Designing a minibinder against a putative acetyltransferase

The target is a putative acetyltransferase from Pseudomonadota, and the binder is a minibinder of 73 residues.

Target sequence: MLTIAIESPRQDGVIRLLDMSTAYAESLYPAESNHLLDLASLEKPEVTFWVARLEGEIVGCCSLVEAGDGTAEIKRMFVDPVARGQRVAQKLMDVLEEKASQRRLTAVRLETGIYQPEAIALYRKFGYVEIEPFGDYQPDPLSLFMEKAL

Starting binder, the first baseline: QTLKERLDDALKDFTDASVYMSYSELYDTLYVFVVPNDDDDDDDDFGLYILEFPDTDDDDIIDAIVDFFNAYF

Modelled complex:
């Protein structure tokens, strides 16, 4: 049984996912191209953090970070490959977008790397389109910035 | 010859995936990420495999990854 709930990011299973996610990003990109939120940042009040559990085991996470201007950013979307075939990332996107609508946000945005076609395909499937860098992001040839207007 | 160079040589006849690696200081383990080069029409959120090698000799790492490629590619 796959379940998704708002939970604290300060759990051993989440720390493991974040370590794997960080290691993956470091294997693909130089440090200056990585824009990863640390654990303390994920605990801030503007952040909603979801945990996906398969048979009680933590297998996925994501967060929605409200910018304070009616927009929010997706951060730390990651699914342990052990959960392959369960549509965990799609289900995380579903709960995240439902929250964004409930919060009456005008847009949801993200940054991802060009060497992660699976992430790009997921976001395109959910209706995200490429935009210019937003917020404090600088242009980076290794980065793709995307948005969905709500 | 680095582990990555040895691995690239051992996998030179496999054309369908790329291999990346990064060391986790937190868990004292080598993560090896296997990314299929052409993962079209996956309706799941994955074209990624992760192999973990805590305290593992390079020869055993290479053997395990080659075995993985033979099984999946």
């Amino acid at each position: 049984m796959l379940t998704i709930a708002i939970e604290s990011p300060r759990q051993d299973g989440v720390i493991r996912l974040l370590d794997m996610s960080t290691a993956y990003a470091e294997s693909l990109y130089p440090a200056e191209s990585n824009h990863l939120l640390d654990l303390a940042s994920l605990e801030k009040p503007e952040v909603t953090f979801w945990v996906a559990r398969l048979e009680g085991e933590i297998v996925g996470c994501c967060s929605l970070v409200e910018a304070g201007d009616g927009t929010a950013e997706i951060k730390r979307m990651f699914v342990d490959p052990v959960a392959r075939g369960q549509r965990v990332a799609q289900k995380l996107m579903d709960v995240l977008e439902e929250k964004a609508s409930q919060r009456r946000l005008t847009a949801v945005r993200l940054e991802t790397g060009i060497y992660q076609p699976e992430a790009i395909a997921l976001y395109r499937k959910f209706g995200y389109v490429e935009i210019e860098p937003f917020g404090d992001y600088q242009p980076d040839p290794l980065s793709l910035f995307m948005e969905k207007a709500l | 010859q680095t582990l990555k160079e040895r691995l690239d040589d051992a996998l030179k006849d496999f054309t369908d995936a790329s291999v990346y690696m990064s060391y986790s200081e937190l868990y004292d383990t080598l993560y090896v990420f296997v990314v299929p080069n052409d993962d079209d029409d996956d309706d799941d959120d994955f074209g990624l495999y992760i192999l973990e090698f805590p305290d593992t000799d390079d020869d055993d790492i290479i053997d395990a990854i080659v075995d993985f490629f033979n099984a999946y590619f």

Every structure, contact and outcome described here is computed from predicted models and scored at the interface; none is measured.

1. What happens when three binder positions change together, S22P + D44Q + D45L, the first in strand 1 and the other two in the loop before strand 3?
Result: The candidate is predicted to bind more weakly, so the baseline stays. In the baseline, the side chain of Asp45 hydrogen-bonds to the backbone of the target's Ala89. Leu45 cannot, and only comes near the target's Glu118. Pro22 still touches Ala23, as Ser22 does, while Gln44 keeps just a loose approach to Arg84. Losing the polar Asp45 contact may contribute, but the three mutations are not separated.

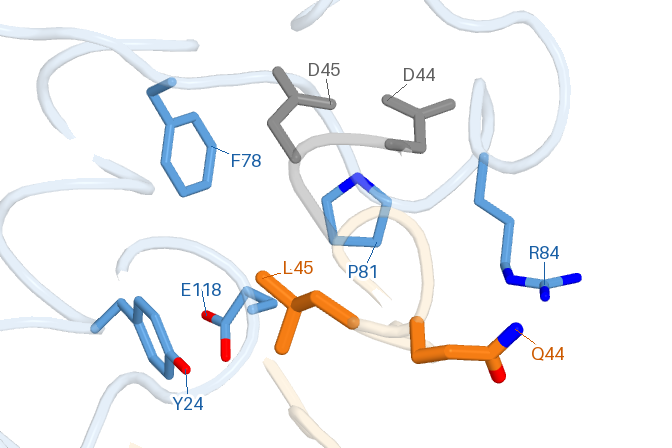
Close-up of D45L and D44Q, old side chains gray and new ones orange, with the target's Tyr24, Phe78, Pro81, Arg84 and Glu118 in blue. In every panel, a dashed line is a polar contact in that particular model; a bond that most other predictions lack is treated as absent in the text.

2. Can a lysine replace the tyrosine in the loop between strands 1 and 2, as Y27K?
Result: This mutation is predicted to be very harmful, and the baseline is kept. Tyr27 lies against the target's Arg16 and Asp19, and its side chain hydrogen-bonds to the backbone of Arg16. Lys27 keeps only the Asp19 contact. A likely reason is that a positive side chain is a poor partner for the positive Arg16. Ser22 gains a hydrogen bond to the target's Glu26, which evidently does not compensate.

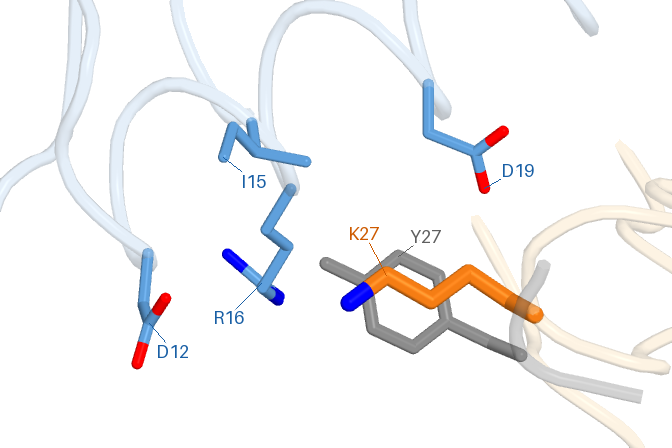
Close-up of Y27K, with the target's Asp12, Ile15, Arg16 and Asp19 drawn.

3. What if strand 1 and the loop after it change together, as Y20V + S22W + Y27Q?
Result: By the computed score the candidate is far inferior to the baseline, which remains in place. In the baseline, Tyr20 rests on the target's Leu28, Ser22 on Ala23, and Tyr27 on Arg16 and Asp19. With the three mutations, the model no longer places the binder with confidence, so no new contacts can be read. Gln27 is polar but lacks tyrosine's aromatic ring, which may matter; the shared result cannot be assigned to any one position.

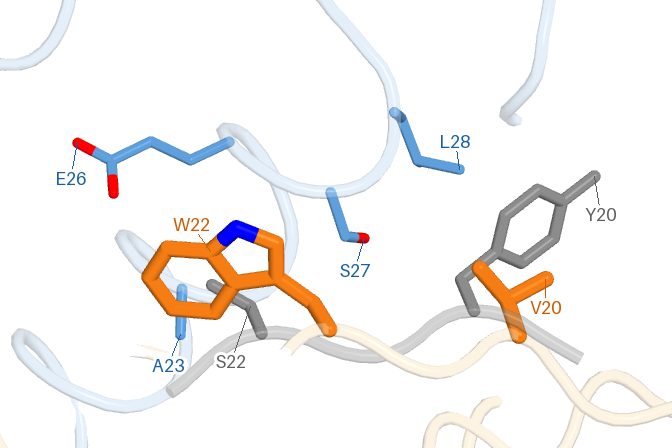
Close-up of S22W and Y20V, with the target's Ala23, Glu26, Ser27 and Leu28 drawn.

4. Does trimming a leucine by one carbon matter in the same loop, as L26V?
Result: Yes, the mutation is expected to hurt, and the baseline is unchanged. Leu26 packs against the target's Asp19, whereas Val26 only grazes it. The binder's Tyr31 also loses its packing on Asp19. The shorter side chain probably fills this spot less well.

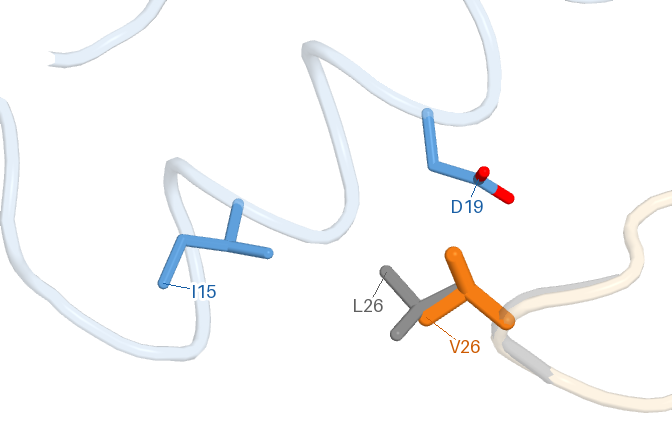
Close-up of L26V, with the target's Ile15 and Asp19 drawn.

5. How does the baseline respond to M21N + D44N + F46W, one mutation in strand 1 and two in the loop before strand 3?
Result: The candidate is predicted to bind more tightly and becomes the new baseline. Phe46 touches the target's Val79; Trp46 spreads over Met77, Phe78, Val79, Ala89, Glu118 and Ala119, and its side chain hydrogen-bonds to the backbone of Val79. Asn44 gains a hydrogen bond to Arg84, while position 21 stays at the edge, near Ser27. The larger aromatic surface of tryptophan is a plausible source of the gain, though the mutations arrive together.

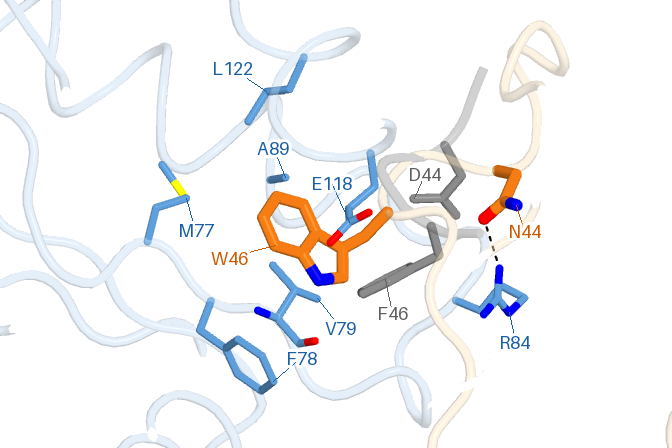
Close-up of F46W and D44N, with the target's Met77, Phe78, Val79, Arg84, Ala89, Glu118 and Leu122 drawn.

6. Does the shape of an aliphatic side chain matter near the end of that loop, as L48I?
Result: The mutation is predicted to be harmless but no improvement, so the baseline stays. Leu48 packs on the target's Tyr24 and Phe78, and its backbone hydrogen-bonds to Arg84. Ile48 keeps all of this and adds Glu118, while Trp46 loses its hydrogen bonds to Val79 and Arg84. The two side chains are equal in size and greasiness, which probably explains the near tie.

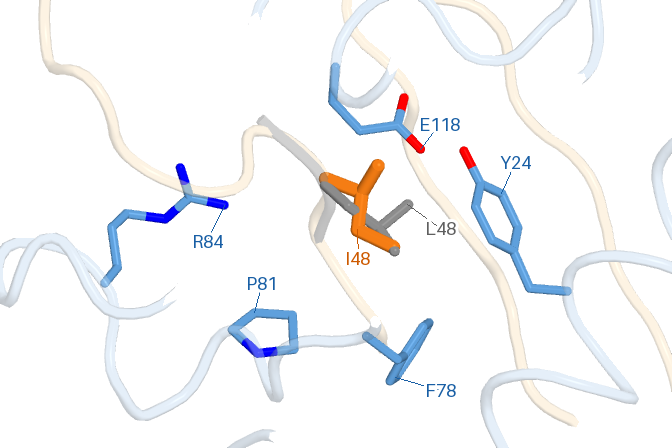
Close-up of L48I, with the target's Tyr24, Phe78, Pro81, Arg84 and Glu118 drawn.

7. What does a charged residue in strand 3 contribute, if it is replaced as E52L?
Result: A great deal, it seems: the candidate is predicted to bind much more weakly, and the baseline holds. Glu52 forms a salt bridge with the target's Arg16. Leu52 has no charge to offer, and the model loses confidence in where the binder sits. Leaving Arg16 without its acidic partner is the likely cause.

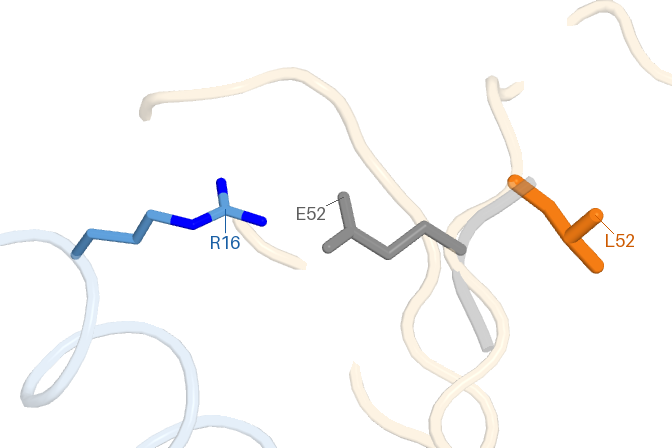
Close-up of E52L, the variant laid onto the earlier design's pose, with the target's Arg16 drawn.

8. What if S22D + S24D + D45E + Y49I adds acid to strand 1 and alters the loop and strand 3?
Result: The candidate is far inferior by the computed score, and the baseline is retained. The binder moves to a different pose. Ser22 had touched the target's Ala23 and Ser27, and Ser24 had hydrogen-bonded to Asp19; neither aspartate holds a steady contact. Glu45 loses the loop contacts that Asp45 makes around Arg87, and Ile49 trades Arg84 for Ala5. New negative charges near the target's Asp19 and Glu26 may repel, but four mutations share the outcome.

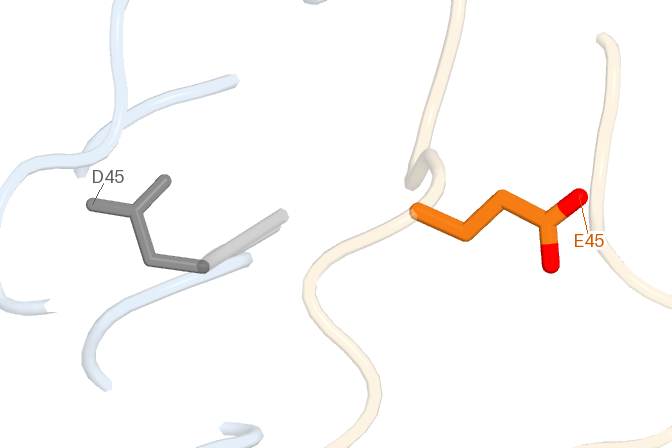
Close-up of D45E, the old binder laid onto the new pose, with no target residue close enough to be drawn.

9. Is there room for a much larger side chain at position 48, as L48W?
Result: Apparently not: this mutation is predicted to be very harmful, and the baseline stands. Trp48 in fact gains contacts, with hydrogen bonds to the target's Tyr24 and Glu118 and packing on Pro81. The cost appears elsewhere, as Tyr20 leaves Ser27, Val35 leaves Pro117, and Asp45 gives up a hydrogen bond to the backbone of Arg87. The extra bulk probably disturbs its neighbors.

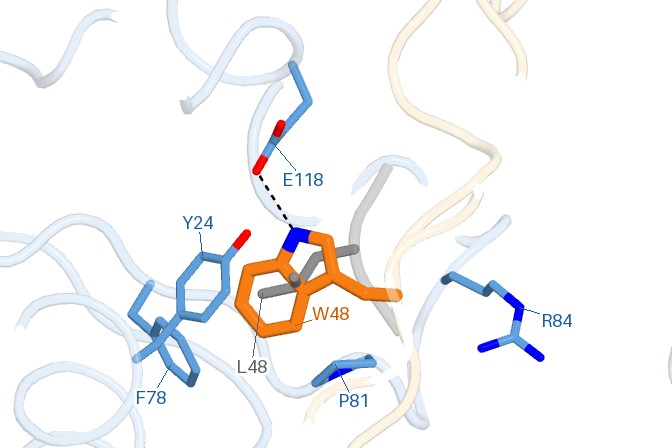
Close-up of L48W, with the target's Tyr24, Phe78, Pro81, Arg84 and Glu118 drawn.

10. How do four scattered mutations fare together, as L26F + Y27F + P36S + D45H?
Result: They are expected to hurt badly, leaving the baseline as it was. In the baseline, Leu26 packs on the target's Asp19, Tyr27 on Arg16 and Asp19, and Asp45 on Arg87 and Gln90, while Pro36 sits at the margin near Pro117. The candidate has no reliable placement, so its contacts explain little. Replacing the acidic Asp45 beside the basic Arg87 could be one factor among four.

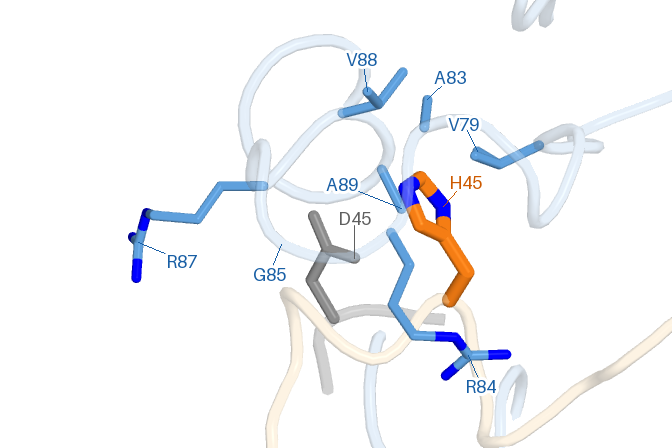
Close-up of D45H, the variant laid onto the earlier design's pose, with the target's Val79, Ala83, Arg84, Gly85, Arg87, Val88 and Ala89 drawn.

11. Can a flexible, greasy side chain stand in for the tyrosine in strand 1, as Y20M?
Result: The candidate is predicted to bind much more weakly, so the baseline continues. Yet Met20 rests on the target's Ser27 and Leu28, just as Tyr20 does. Asp43 even gains a salt bridge with Arg87, while Val35 loses Pro117 and the backbone of Trp46 loses its hydrogen bond to Arg84. These contacts do not account for so large a drop.

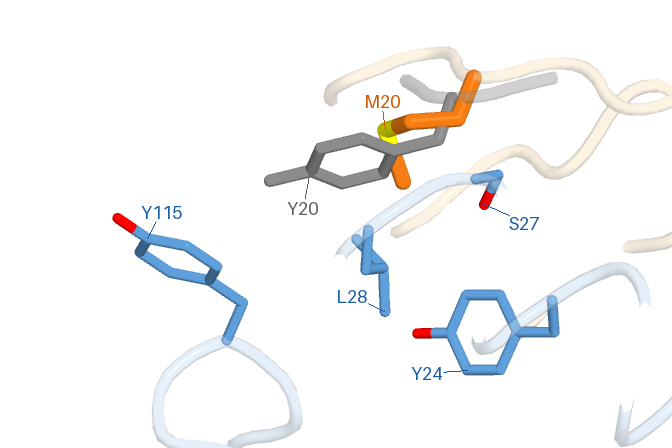
Close-up of Y20M, with the target's Tyr24, Ser27, Leu28 and Tyr115 drawn.

12. What follows from cutting side chains down in both strands and the loop, as N21G + Y31L + L48A?
Result: By the computed score the candidate is much inferior, and the baseline survives. Tyr31 hydrogen-bonds to the target's Asp19 and packs on Met20 and Ala23; Leu48 covers Tyr24 and Phe78; Asn21 contributes little. The altered binder is not placed with confidence. Leucine cannot hydrogen-bond to Asp19 and alanine covers less surface, so either change may contribute.

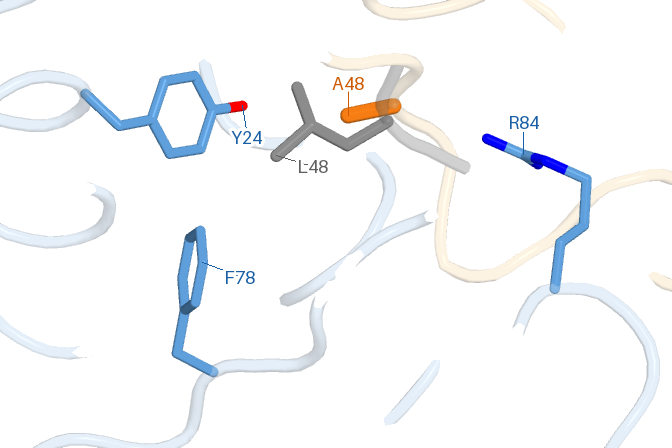
Close-up of L48A, the variant laid onto the earlier design's pose, with the target's Tyr24, Phe78 and Arg84 drawn.

13. What does S24T + D39F + W46F + E52Y do, spread over strand 1, two loop positions and strand 3?
Result: The combination is predicted to be very harmful, and the baseline is not replaced. It removes Trp46, with its broad contact from the target's Met77 to Ala119, and Glu52, with its salt bridge to Arg16. Confidence in the pose disappears. Tyrosine cannot restore the negative charge at position 52, a likely part of the problem, but the individual effects remain unresolved.

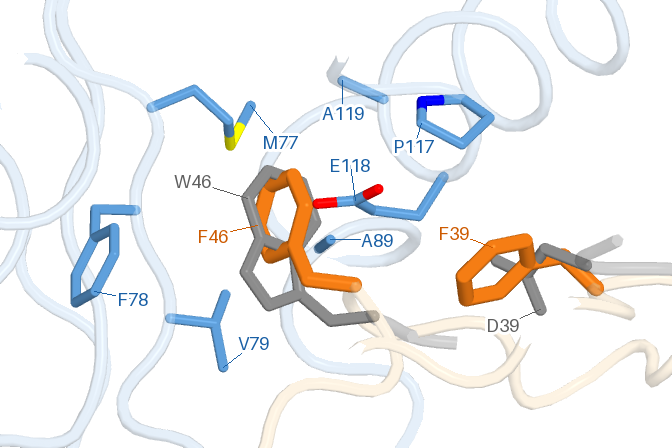
Close-up of W46F and D39F, with the target's Met77, Phe78, Val79, Ala89, Pro117, Glu118 and Ala119 drawn.

14. What if the aspartate at position 39, in the loop after strand 2, becomes proline, as D39P?
Result: The mutation is predicted to be helpful, and the candidate becomes the new baseline. Asp39 only skirts the target's Glu118 and Ala121, while Pro39 packs on Pro117 and Glu118. Trp46 loses its hydrogen bond to the backbone of Val79, but the balance is still favorable. Removing a negative charge near Glu118 probably helps.

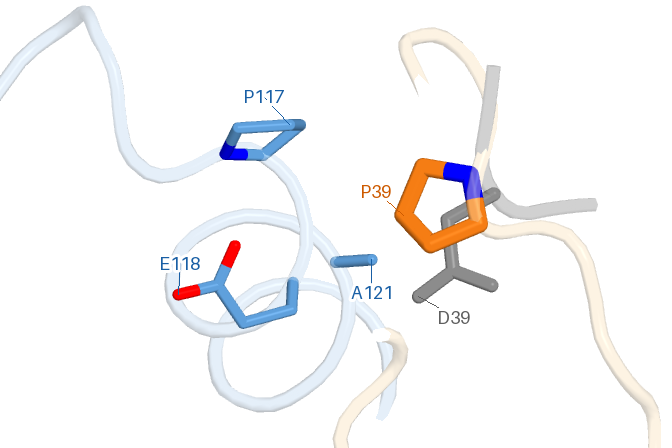
Close-up of D39P, with the target's Pro117, Glu118 and Ala121 drawn.

15. Would a plain aliphatic side chain serve at position 27, as Y27L?
Result: No, the candidate is predicted to bind far more weakly, and the baseline stays put. Tyr27 packs on the target's Arg16 and Asp19; Leu27 reaches only Asp19. Leucine has neither the aromatic ring nor the polar group of tyrosine, which likely explains the lost hold on Arg16.

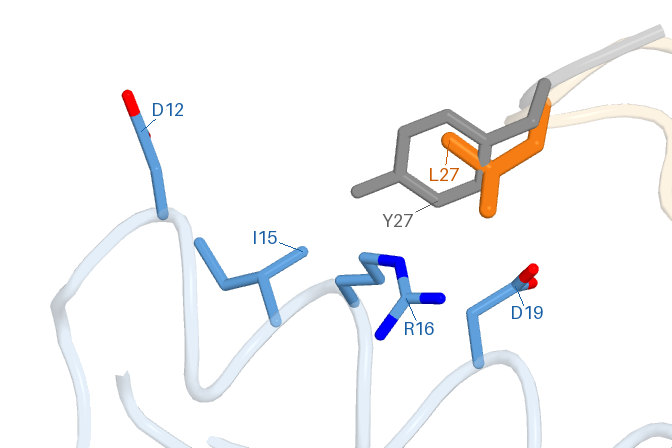
Close-up of Y27L, with the target's Asp12, Ile15, Arg16 and Asp19 drawn.

16. How does the baseline take Y20H + S22K + G47D + L48I, two mutations in strand 1 and two in the loop before strand 3?
Result: The candidate is superior by the computed score and becomes the baseline. Lys22 forms a salt bridge with the target's Glu26, and Asp47 forms one with Arg84, where Ser22 and Gly47 have no charge to offer. His20 keeps Tyr20's contacts with Ser27 and Leu28, and Ile48 adds Glu118 to those of Leu48. The paired opposite charges are a reasonable explanation, though no single mutation is isolated.

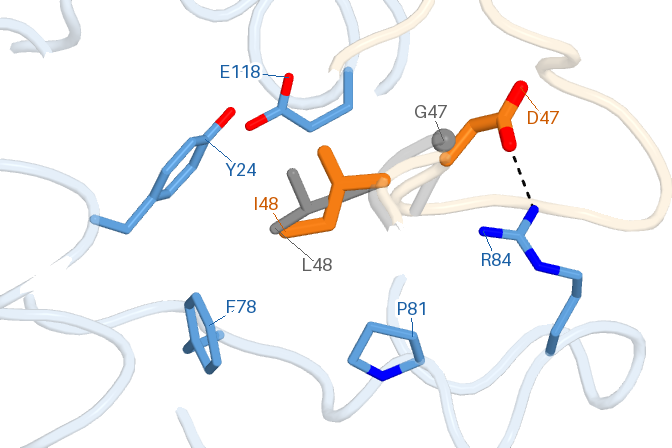
Close-up of L48I and G47D, with the target's Tyr24, Phe78, Pro81, Arg84 and Glu118 drawn.

This last candidate is the overall best, and it is predicted to bind far more tightly than the starting binder.

Final binder: QTLKERLDDALKDFTDASVHNKYSELYDTLYVFVVPNDPDDDDNDWDIYILEFPDTDDDDIIDAIVDFFNAYF

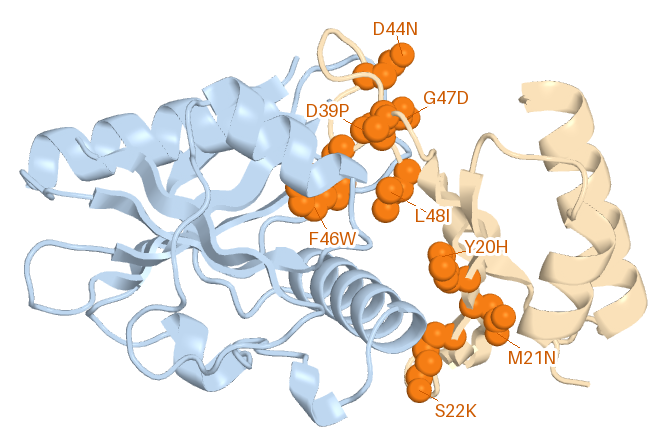
The whole final complex, target pale blue and binder pale orange, with the side chains that differ from the start shown as orange spheres.

What does this target want from a binder? The predictions favor matching its charges. Arg16 wants an acid at binder position 52, where leucine alone is very costly, and a tyrosine at 27, where lysine and leucine each fail alone. Asp19 is met by Leu26, Ser24 and Tyr31; shortening Leu26 hurts, while the evidence on the other two comes only from combined mutations. Around Arg84 and Arg87, acidic or polar loop residues suit, notably Asp45, Asp47 and Asn44. Near Glu26, a lysine at 22 looks promising, again from a combination.

The greasy patch around Phe78, Val79 and Ala119 appears to favor a broad aromatic at 46, and a medium aliphatic at 48: leucine and isoleucine are about equal, but tryptophan is too much. Proline suits 39, beside Pro117. Position 20 accepts tyrosine or histidine, but not methionine, for reasons the contacts leave open. The things to avoid are losing the partners of Arg16, probably adding acid opposite Asp19 and Glu26, and judging a mutation by its new contacts alone.